# Mutations in a nanobody designed against HicA

The target was the HicA toxin of a toxin-antitoxin system from Bacillota.

Target sequence: MSGKEKLLAKLLAKPMPKDFTKQQLDSLMSKCGCIKMAGGRGSSIKYIYRINAHTTKKLIFDEPHPGNNLYSYQIEKVIEFLKSIGQLD

Starting nanobody, numbered sequentially along the chain like the target: QVQLVESGGGLVQAGGSLRLSCAASGIDSEAAAMAWYRQDPGKQRALVARIYGDSYMKYDDSVKGRFTISRDNAKNTVHLQMNSLKPEDTAVYYCNAFDYAYGVEYWGQGTQVTVSS

The predicted pose of the binder on its target:
């Protein structure tokens, strides 16, 4: 099982993980072919995925505070994004 | 001890259907990422389909629209419904479980699927 698939299994666990970190998200998104972008001012996390020469999909949310673990709604946004780029069916 | 037991393989004509079953014991299939892999001679096992916790799924592109993975939590069983079978679907199919909490992966012994033209 690949590193990408292990991260997906954690992200998609039941119950929803409380210890999915920003670093794990960065690793997962990179393995899914996403590019991390500088968020606007300081506190945003942004990823893009290129569908074709003219179209990208974007994932944006505020960094979790305090600590490094994603909130439940952020995990839900990541899941929806992964579906939109074909990583889940 | 964890055990995964595959069944439902066999010989079928192209265009036909098979339903594979994986009975899990010693592990709660609902708490694991469950998958079907295939192995061709001399090759590494390749993912066919995976089902995650709340029924999120991923399929290999070659089987989308033809194969369906599902989970029966009451029977602690995972299924692969294989429709519109092609000769290139011929392989040994393995059940796989990944327990994220312990980071452990389990494998069944495999079931042969043979699709004749």
């Amino acid at each position: 099982m690949s590193g990408k698939e292990k991260l997906l299994a954690k992200l998609l666990a039941k119950p929803m993980p409380k210890d999915f970190t920003k670093q794990q998200l960065d690793s997962l998104m990179s393995k899914c072919g996403c590019i991390k972008m500088a968020g606007g001012r300081g506190s945003s996390i942004k990823y893009i995925y290129r569908i074709n020469a003219h179209t990208t999909k974007k994932l944006i949310f505020d960094e979790p505070h305090p600590g490094n673990n994603l909130y439940s709604y952020q995990i839900e946004k990541v899941i929806e994004f992964l579906k939109s780029i074909g990583q889940l069916d | 001890q964890v055990q995964l037991v595959e069944s439902g393989g066999g010989l079928v004509q192209a265009g036909g259907s098979l339903r594979l079953s994986c009975a899990a014991s010693g592990i709660d299939s609902e708490a694991a990422a469950m998958a079907w892999y295939r192995q061709d001679p001399g090759k590494q096992r390749a993912l066919v389909a995976r089902i995650y916790g709340d029924s999120y799924m991923k399929y290999d592109d070659s089987v989308k629209g033809r194969f369906t993975i599902s989970r029966d939590n009451a029977k602690n069983t995972v299924h692969l419904q294989m429709n519109s079978l092609k000769p290139e679907d011929t392989a040994v199919y393995y059940c796989n479980a990944f327990d994220y909490a312990y980071g452990v992966e389990y494998w069944g012994q495999g079931t042969q699927v043979t699709v004749s033209s």

All structures and effects on binding described here were computed, so they are plausible estimates rather than measurements.

## The binder's loops along the target's first helix

In trial 1, the CDR3 mutation Y100Q ranked higher than the starting design. The tyrosine had rested against target A9 and A13, and the glutamine kept both contacts while also reaching target K10. Two alanines offer little side-chain surface to a large ring, and a flexible, polar side chain may have fitted better beside the lysine. Y100Q was carried forward in the running best.

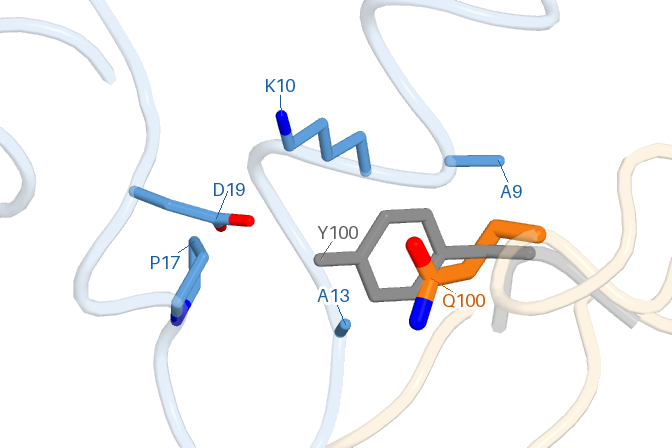
Y100Q is shown near target A9, K10 and A13, with the old side chain in gray, the new one in orange and the target's residues in blue. Only one of the repeated predictions is pictured each time, with dashes for its possible hydrogen bonds; the discussion ignores those that don't recur across predictions.

Trial 2 made the CDR2 mutation G53Q, which ranked far lower than the running best and was dropped. The glycine had formed a main-chain hydrogen bond with the backbone of target L12, whereas the variant could not be placed on the target with confidence. Glycine allows two backbones to approach closely and tolerates angles that strain other residues. Glutamine may have crowded this spot or changed the shape of the loop.

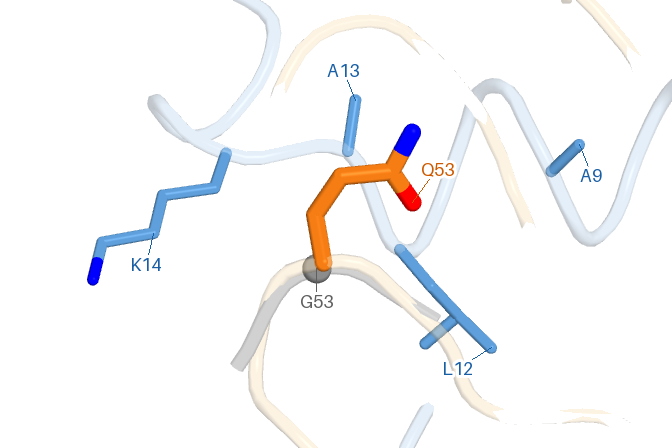
G53Q is superimposed on the earlier design's pose, beside target A9, L12, A13 and K14.

F98L, in CDR3, ranked far lower in trial 3. The phenylalanine had covered target M1, K6 and A9, but the leucine reached only M1 and K6. Elsewhere, binder E30 stopped packing against target K14 and binder E105 lost a hydrogen bond to the backbone of target M1, although binder Y52 gained one to target E5. Leucine is hydrophobic too, so the position probably needed the reach and flat face of a ring. F98 was retained.

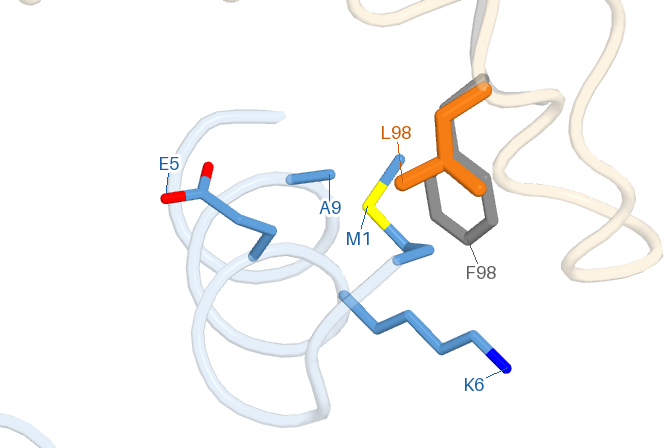
F98L is shown with target M1, E5, K6 and A9.

## The aromatic positions of CDR2 and CDR3

Trial 4 combined Y56W in CDR2 with F98Y in CDR3, and the pair ranked about level with the running best. W56 kept the tyrosine's contacts with target L12, I79 and K83 and added L88, while Y98 touched the same residues as the phenylalanine. Nearby, binder D54 gained a main-chain hydrogen bond with target L12 but lost its packing and salt bridge with target K14. Gains and losses may have cancelled, though this trial could not separate the two mutations. Neither was kept.

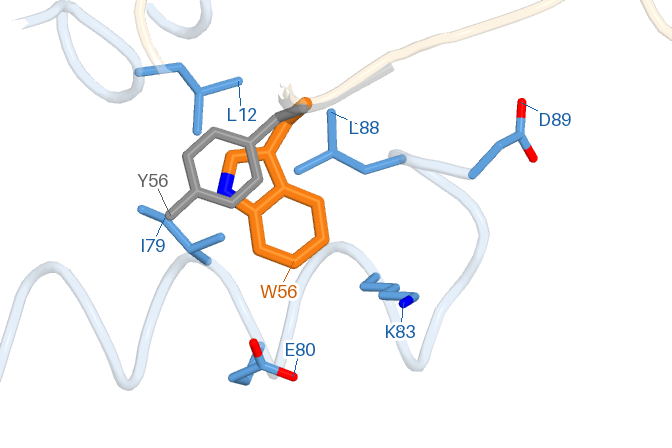
Y56W is shown among target L12, I79, K83 and L88.

The CDR2 mutations Y52H and Y59S together ranked far lower in trial 5. Y52 had lain on a hydrophobic patch formed by target L8, A9, L12 and L88. Y59 had packed against target D89 and hydrogen-bonded to it through its own backbone. With both replaced, no reliable binding arrangement was predicted. Histidine is smaller and more polar than tyrosine, and serine offers little surface for packing, so either could have been responsible. Both tyrosines stayed.

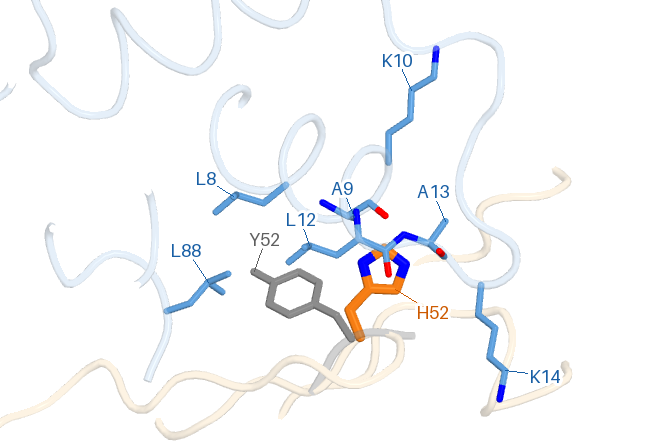
Y52H is overlaid on the earlier design's pose, with target L8, A9, L12 and L88 around it.

Trial 6 tested F98Y alone, and it ranked higher, joining Y100Q in the running best. The tyrosine contacted target M1, K6 and A9 just as the phenylalanine had, so the contacts did not explain the gain. One possibility was that the hydroxyl suited a partly exposed site while the ring preserved the coverage that leucine had lost. The result also suggested that Y56W had offset a benefit from F98Y in trial 4.

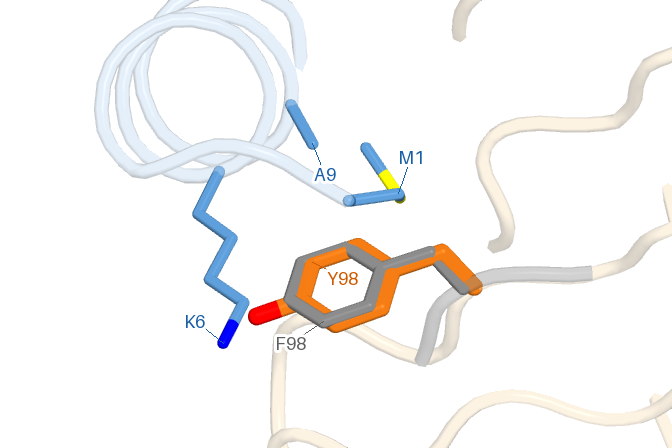
F98Y is shown against target M1, K6 and A9.

In trial 7, Y52E ranked far lower and was discarded. The tyrosine's contacts with target L8, A9, L12 and L88 gave way to a complex too uncertain to interpret. Glutamate removed the ring and brought a negative charge to a patch of leucines and alanine, where it would presumably shed water without finding a partner. This single mutation showed that the design was sensitive to position 52 even with Y59 intact.

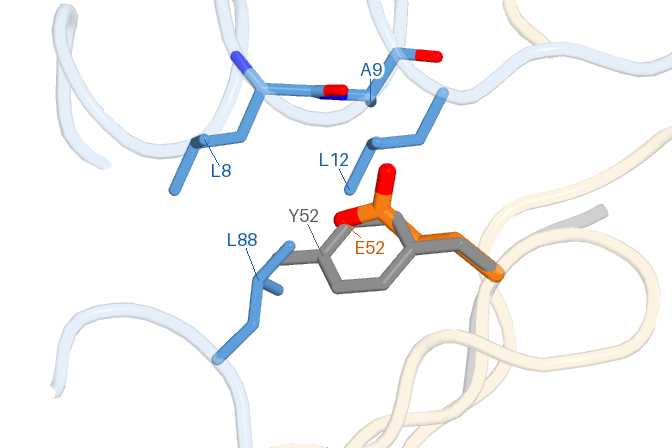
Y52E is placed on the earlier design's pose, facing target L8, A9, L12 and L88.

Trial 8 paired Y56I with Y59I, and the variant ranked far lower. In the running best, Y56 touched target L12, I79, K83 and L88, and Y59 lay against target D89. The variant had no dependable fit to the target. Isoleucine is hydrophobic but shorter than tyrosine and branched near the backbone, so it may have failed to reproduce the shape of one or both rings. The cost could not be divided between the mutations, and both were rejected.

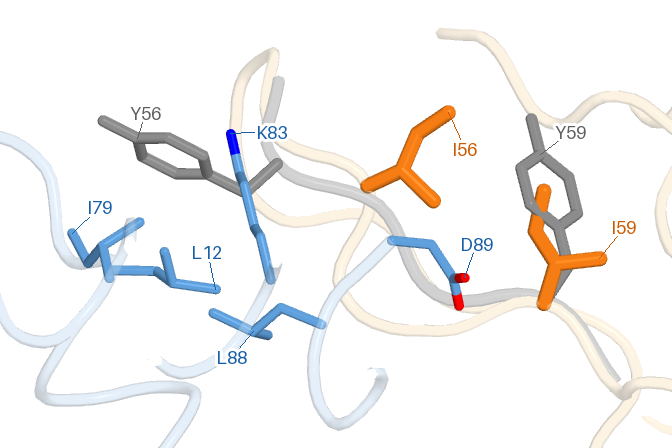
Y56I and Y59I are shown with target L12, I79, K83, L88 and D89.

## Polar side chains and the edges of the hydrophobic patch

E30D in CDR1 and Q100Y in CDR3 ranked lower when combined in trial 9. E30 had packed against target K14 and formed a salt bridge with it, but the aspartate, one carbon shorter, only grazed that lysine. Restoring tyrosine at position 100 kept target A9 and A13 but gave up K10, reversing the change seen in trial 1. Both losses were plausible contributors, although E30D was not tested alone. The running best kept E30 and Q100.

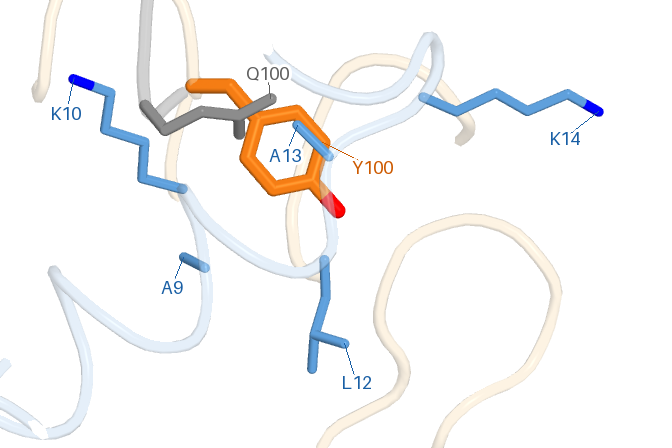
Q100Y is shown near target A9, K10, A13 and K14.

Y56H ranked far lower in trial 10. The tyrosine had spanned target L12, I79, K83 and L88, whereas the histidine variant yielded no trustworthy model of the complex. Tryptophan had covered the same residues in trial 4, so the site appeared to accept a larger ring more readily than a smaller, more polar one. Aromatic character alone was apparently insufficient, and Y56 remained.

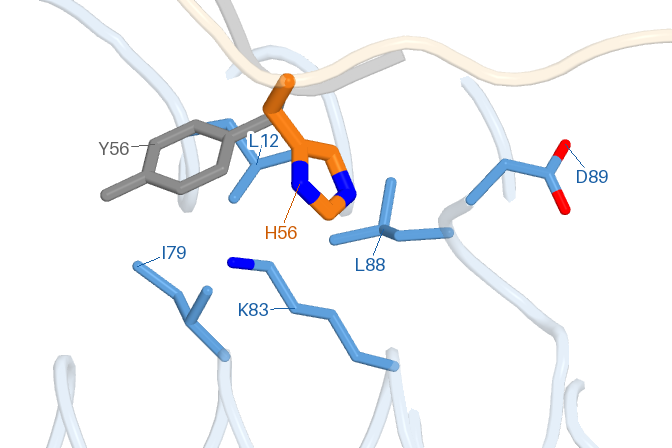
Y56H is superimposed on the earlier design's pose, next to target L12, I79, K83 and L88.

Trial 11 introduced E105Q in CDR3, which also ranked far lower and was set aside. The glutamine still touched target M1 but lacked the glutamate's hydrogen bond to that residue's backbone. The two side chains are nearly the same size, which pointed to charge or hydrogen bonding as the cause. M1 begins the modelled target chain, and a carboxylate may have suited its positively charged amino end better than a neutral amide did.

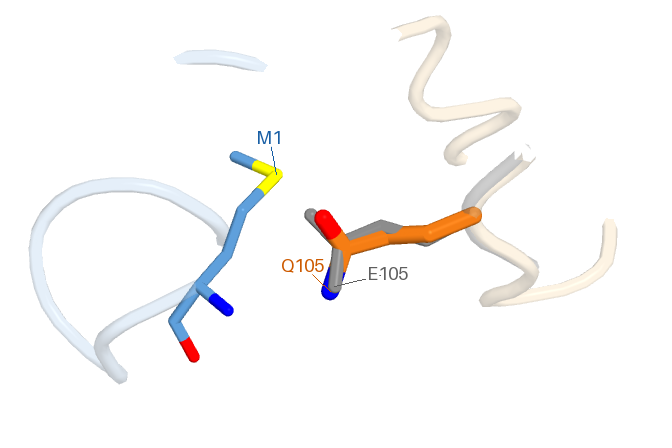
E105Q is shown beside target M1.

## CDR2 and the target's loops

In trial 12, Y56I together with the CDR2 mutation M57V ranked lower, and neither was adopted. I56 kept target L12, I79 and L88 but no longer reached K83. V57 preserved the methionine's main-chain hydrogen bond with target D89 and added some packing against it. The shorter reach at position 56 was a plausible cause of the decline. The drop was milder than in trial 8, which also contained Y56I, suggesting that Y59I had done additional harm there or that M57V partly compensated here.

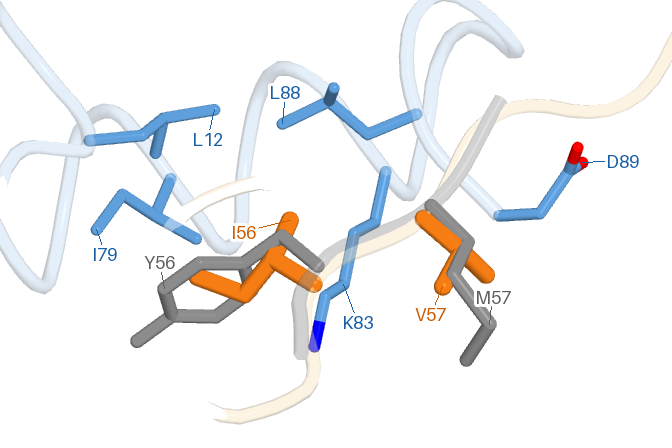
Y56I and M57V are shown near target L12, I79, K83, L88 and D89.

K58P, also in CDR2, ranked far lower in trial 13. The lysine had hydrogen-bonded to the backbone of target G86, and with proline in its place the binder's position on the target became uncertain. Proline cannot donate a hydrogen bond and restricts the backbone. It may therefore have both removed the link to G86 and disturbed binder residues 57 and 59, whose main chains bonded to target D89. K58 was retained.

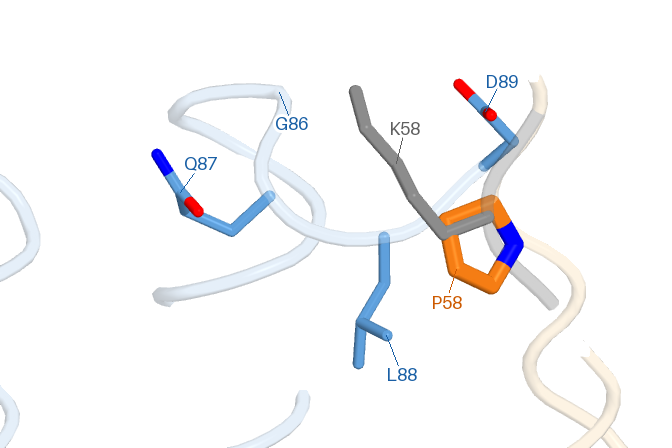
K58P is laid over the earlier design's pose, alongside target G86, Q87, L88 and D89.

Trial 14 combined D54R with M57I in CDR2, and the pair ranked higher. D54 had packed against target K14 and formed a salt bridge with it. R54 instead formed a salt bridge with target E76, hydrogen-bonded to the backbones of target L11 and A13, and made a main-chain hydrogen bond with target L12. It also packed against target A13, K14 and M16. I57 simply kept the main-chain bond to target D89.

Arginine's length and multiple hydrogen-bond donors probably suited the end of the target's first helix, where backbone carbonyls tend to be available. The new contacts made D54R the likelier source of the gain, but no variant isolated it. Both mutations entered the running best.

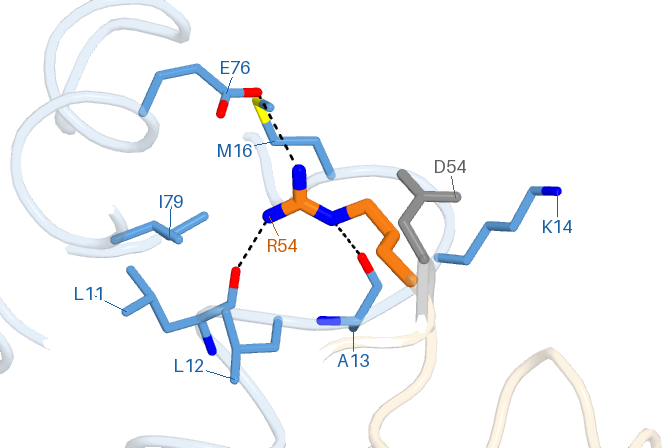
D54R is shown with target L11, L12, A13, K14, M16 and E76.

Y59D and Q100W together ranked far lower in trial 15 and were not kept. D59 made no persistent contact with the target, losing the tyrosine's packing and backbone hydrogen bond with target D89, possibly through repulsion between the two aspartates. W100 kept target A9, K10 and A13 and added P17. Elsewhere, binder Y52 lost contact with target L88. Binder R54 gained packing on target L12 but lost its packing on K14 and its hydrogen bond to A13. Either mutation could have unsettled the interface, and the tryptophan's extra contact did not rescue the pair.

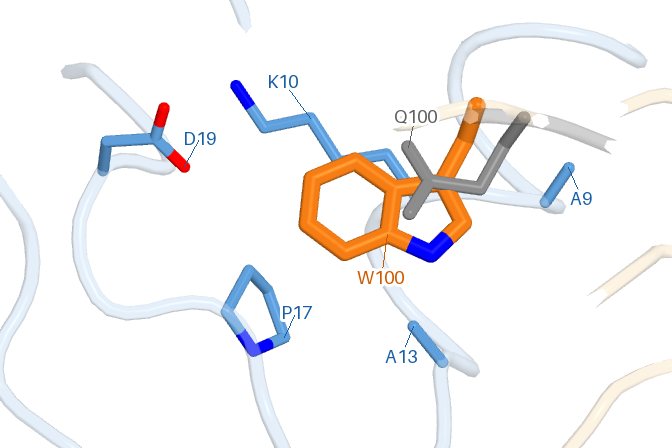
Q100W is shown near target A9, K10, A13 and P17.

In trial 16, Y52D ranked far lower, leaving the running best unchanged. The tyrosine's packing on target L8, A9, L12 and L88 was replaced by a prediction with no well-defined interface. As with glutamate, and with histidine in the double mutant, a smaller and more polar side chain probably could not cover this hydrophobic patch.

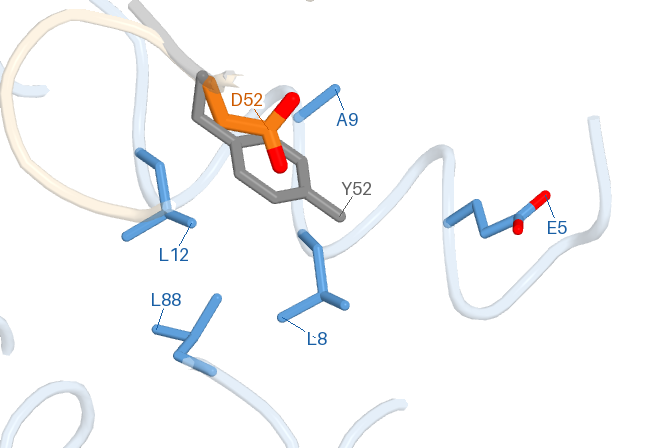
Y52D is overlaid on the earlier design's pose, near target E5, L8, A9, L12 and L88.

## The interface as a whole

The best design overall came from trial 14 and carried D54R, M57I, F98Y and Y100Q. It ranked far higher than the starting nanobody, and its interface was predicted with confidence.

Final nanobody sequence: QVQLVESGGGLVQAGGSLRLSCAASGIDSEAAAMAWYRQDPGKQRALVARIYGRSYIKYDDSVKGRFTISRDNAKNTVHLQMNSLKPEDTAVYYCNAYDQAYGVEYWGQGTQVTVSS

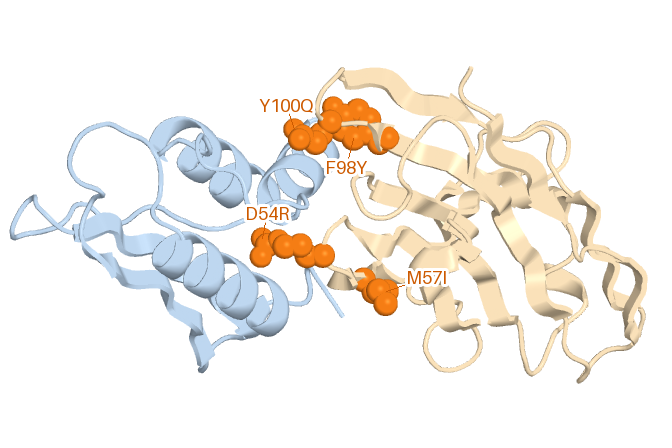
The whole final complex is shown with the target in pale blue, the binder in pale orange and the side chains that differ from the start as orange spheres.

The predictions favored large aromatic side chains over the target's hydrophobic surface: binder Y52 on L8, A9, L12 and L88, Y56 on L12, I79, K83 and L88, and Y98 on M1, K6 and A9. Beside these, they favored glycine at binder position 53 and glutamine over tyrosine at position 100.

Around that core, the preferred design used long, charged side chains. Binder R54, introduced together with I57, reached target E76 and the backbone of L11 and A13, while E30 paired with target K14 and E105 bonded to the backbone of target M1. Binder residues 57 to 59 held the target's C-terminal loop, with K58 bonded to G86 and Y59 against D89. Binder R50 and K64 formed salt bridges with target E5 and D89, respectively, but were never varied.

The predictions argued against acidic residues at binder position 52, smaller side chains at 56 and 98, glutamine at 53 or 105, and proline at 58. Replacing Y59 or shortening E30 also appeared unfavorable, although those changes were seen only alongside other mutations.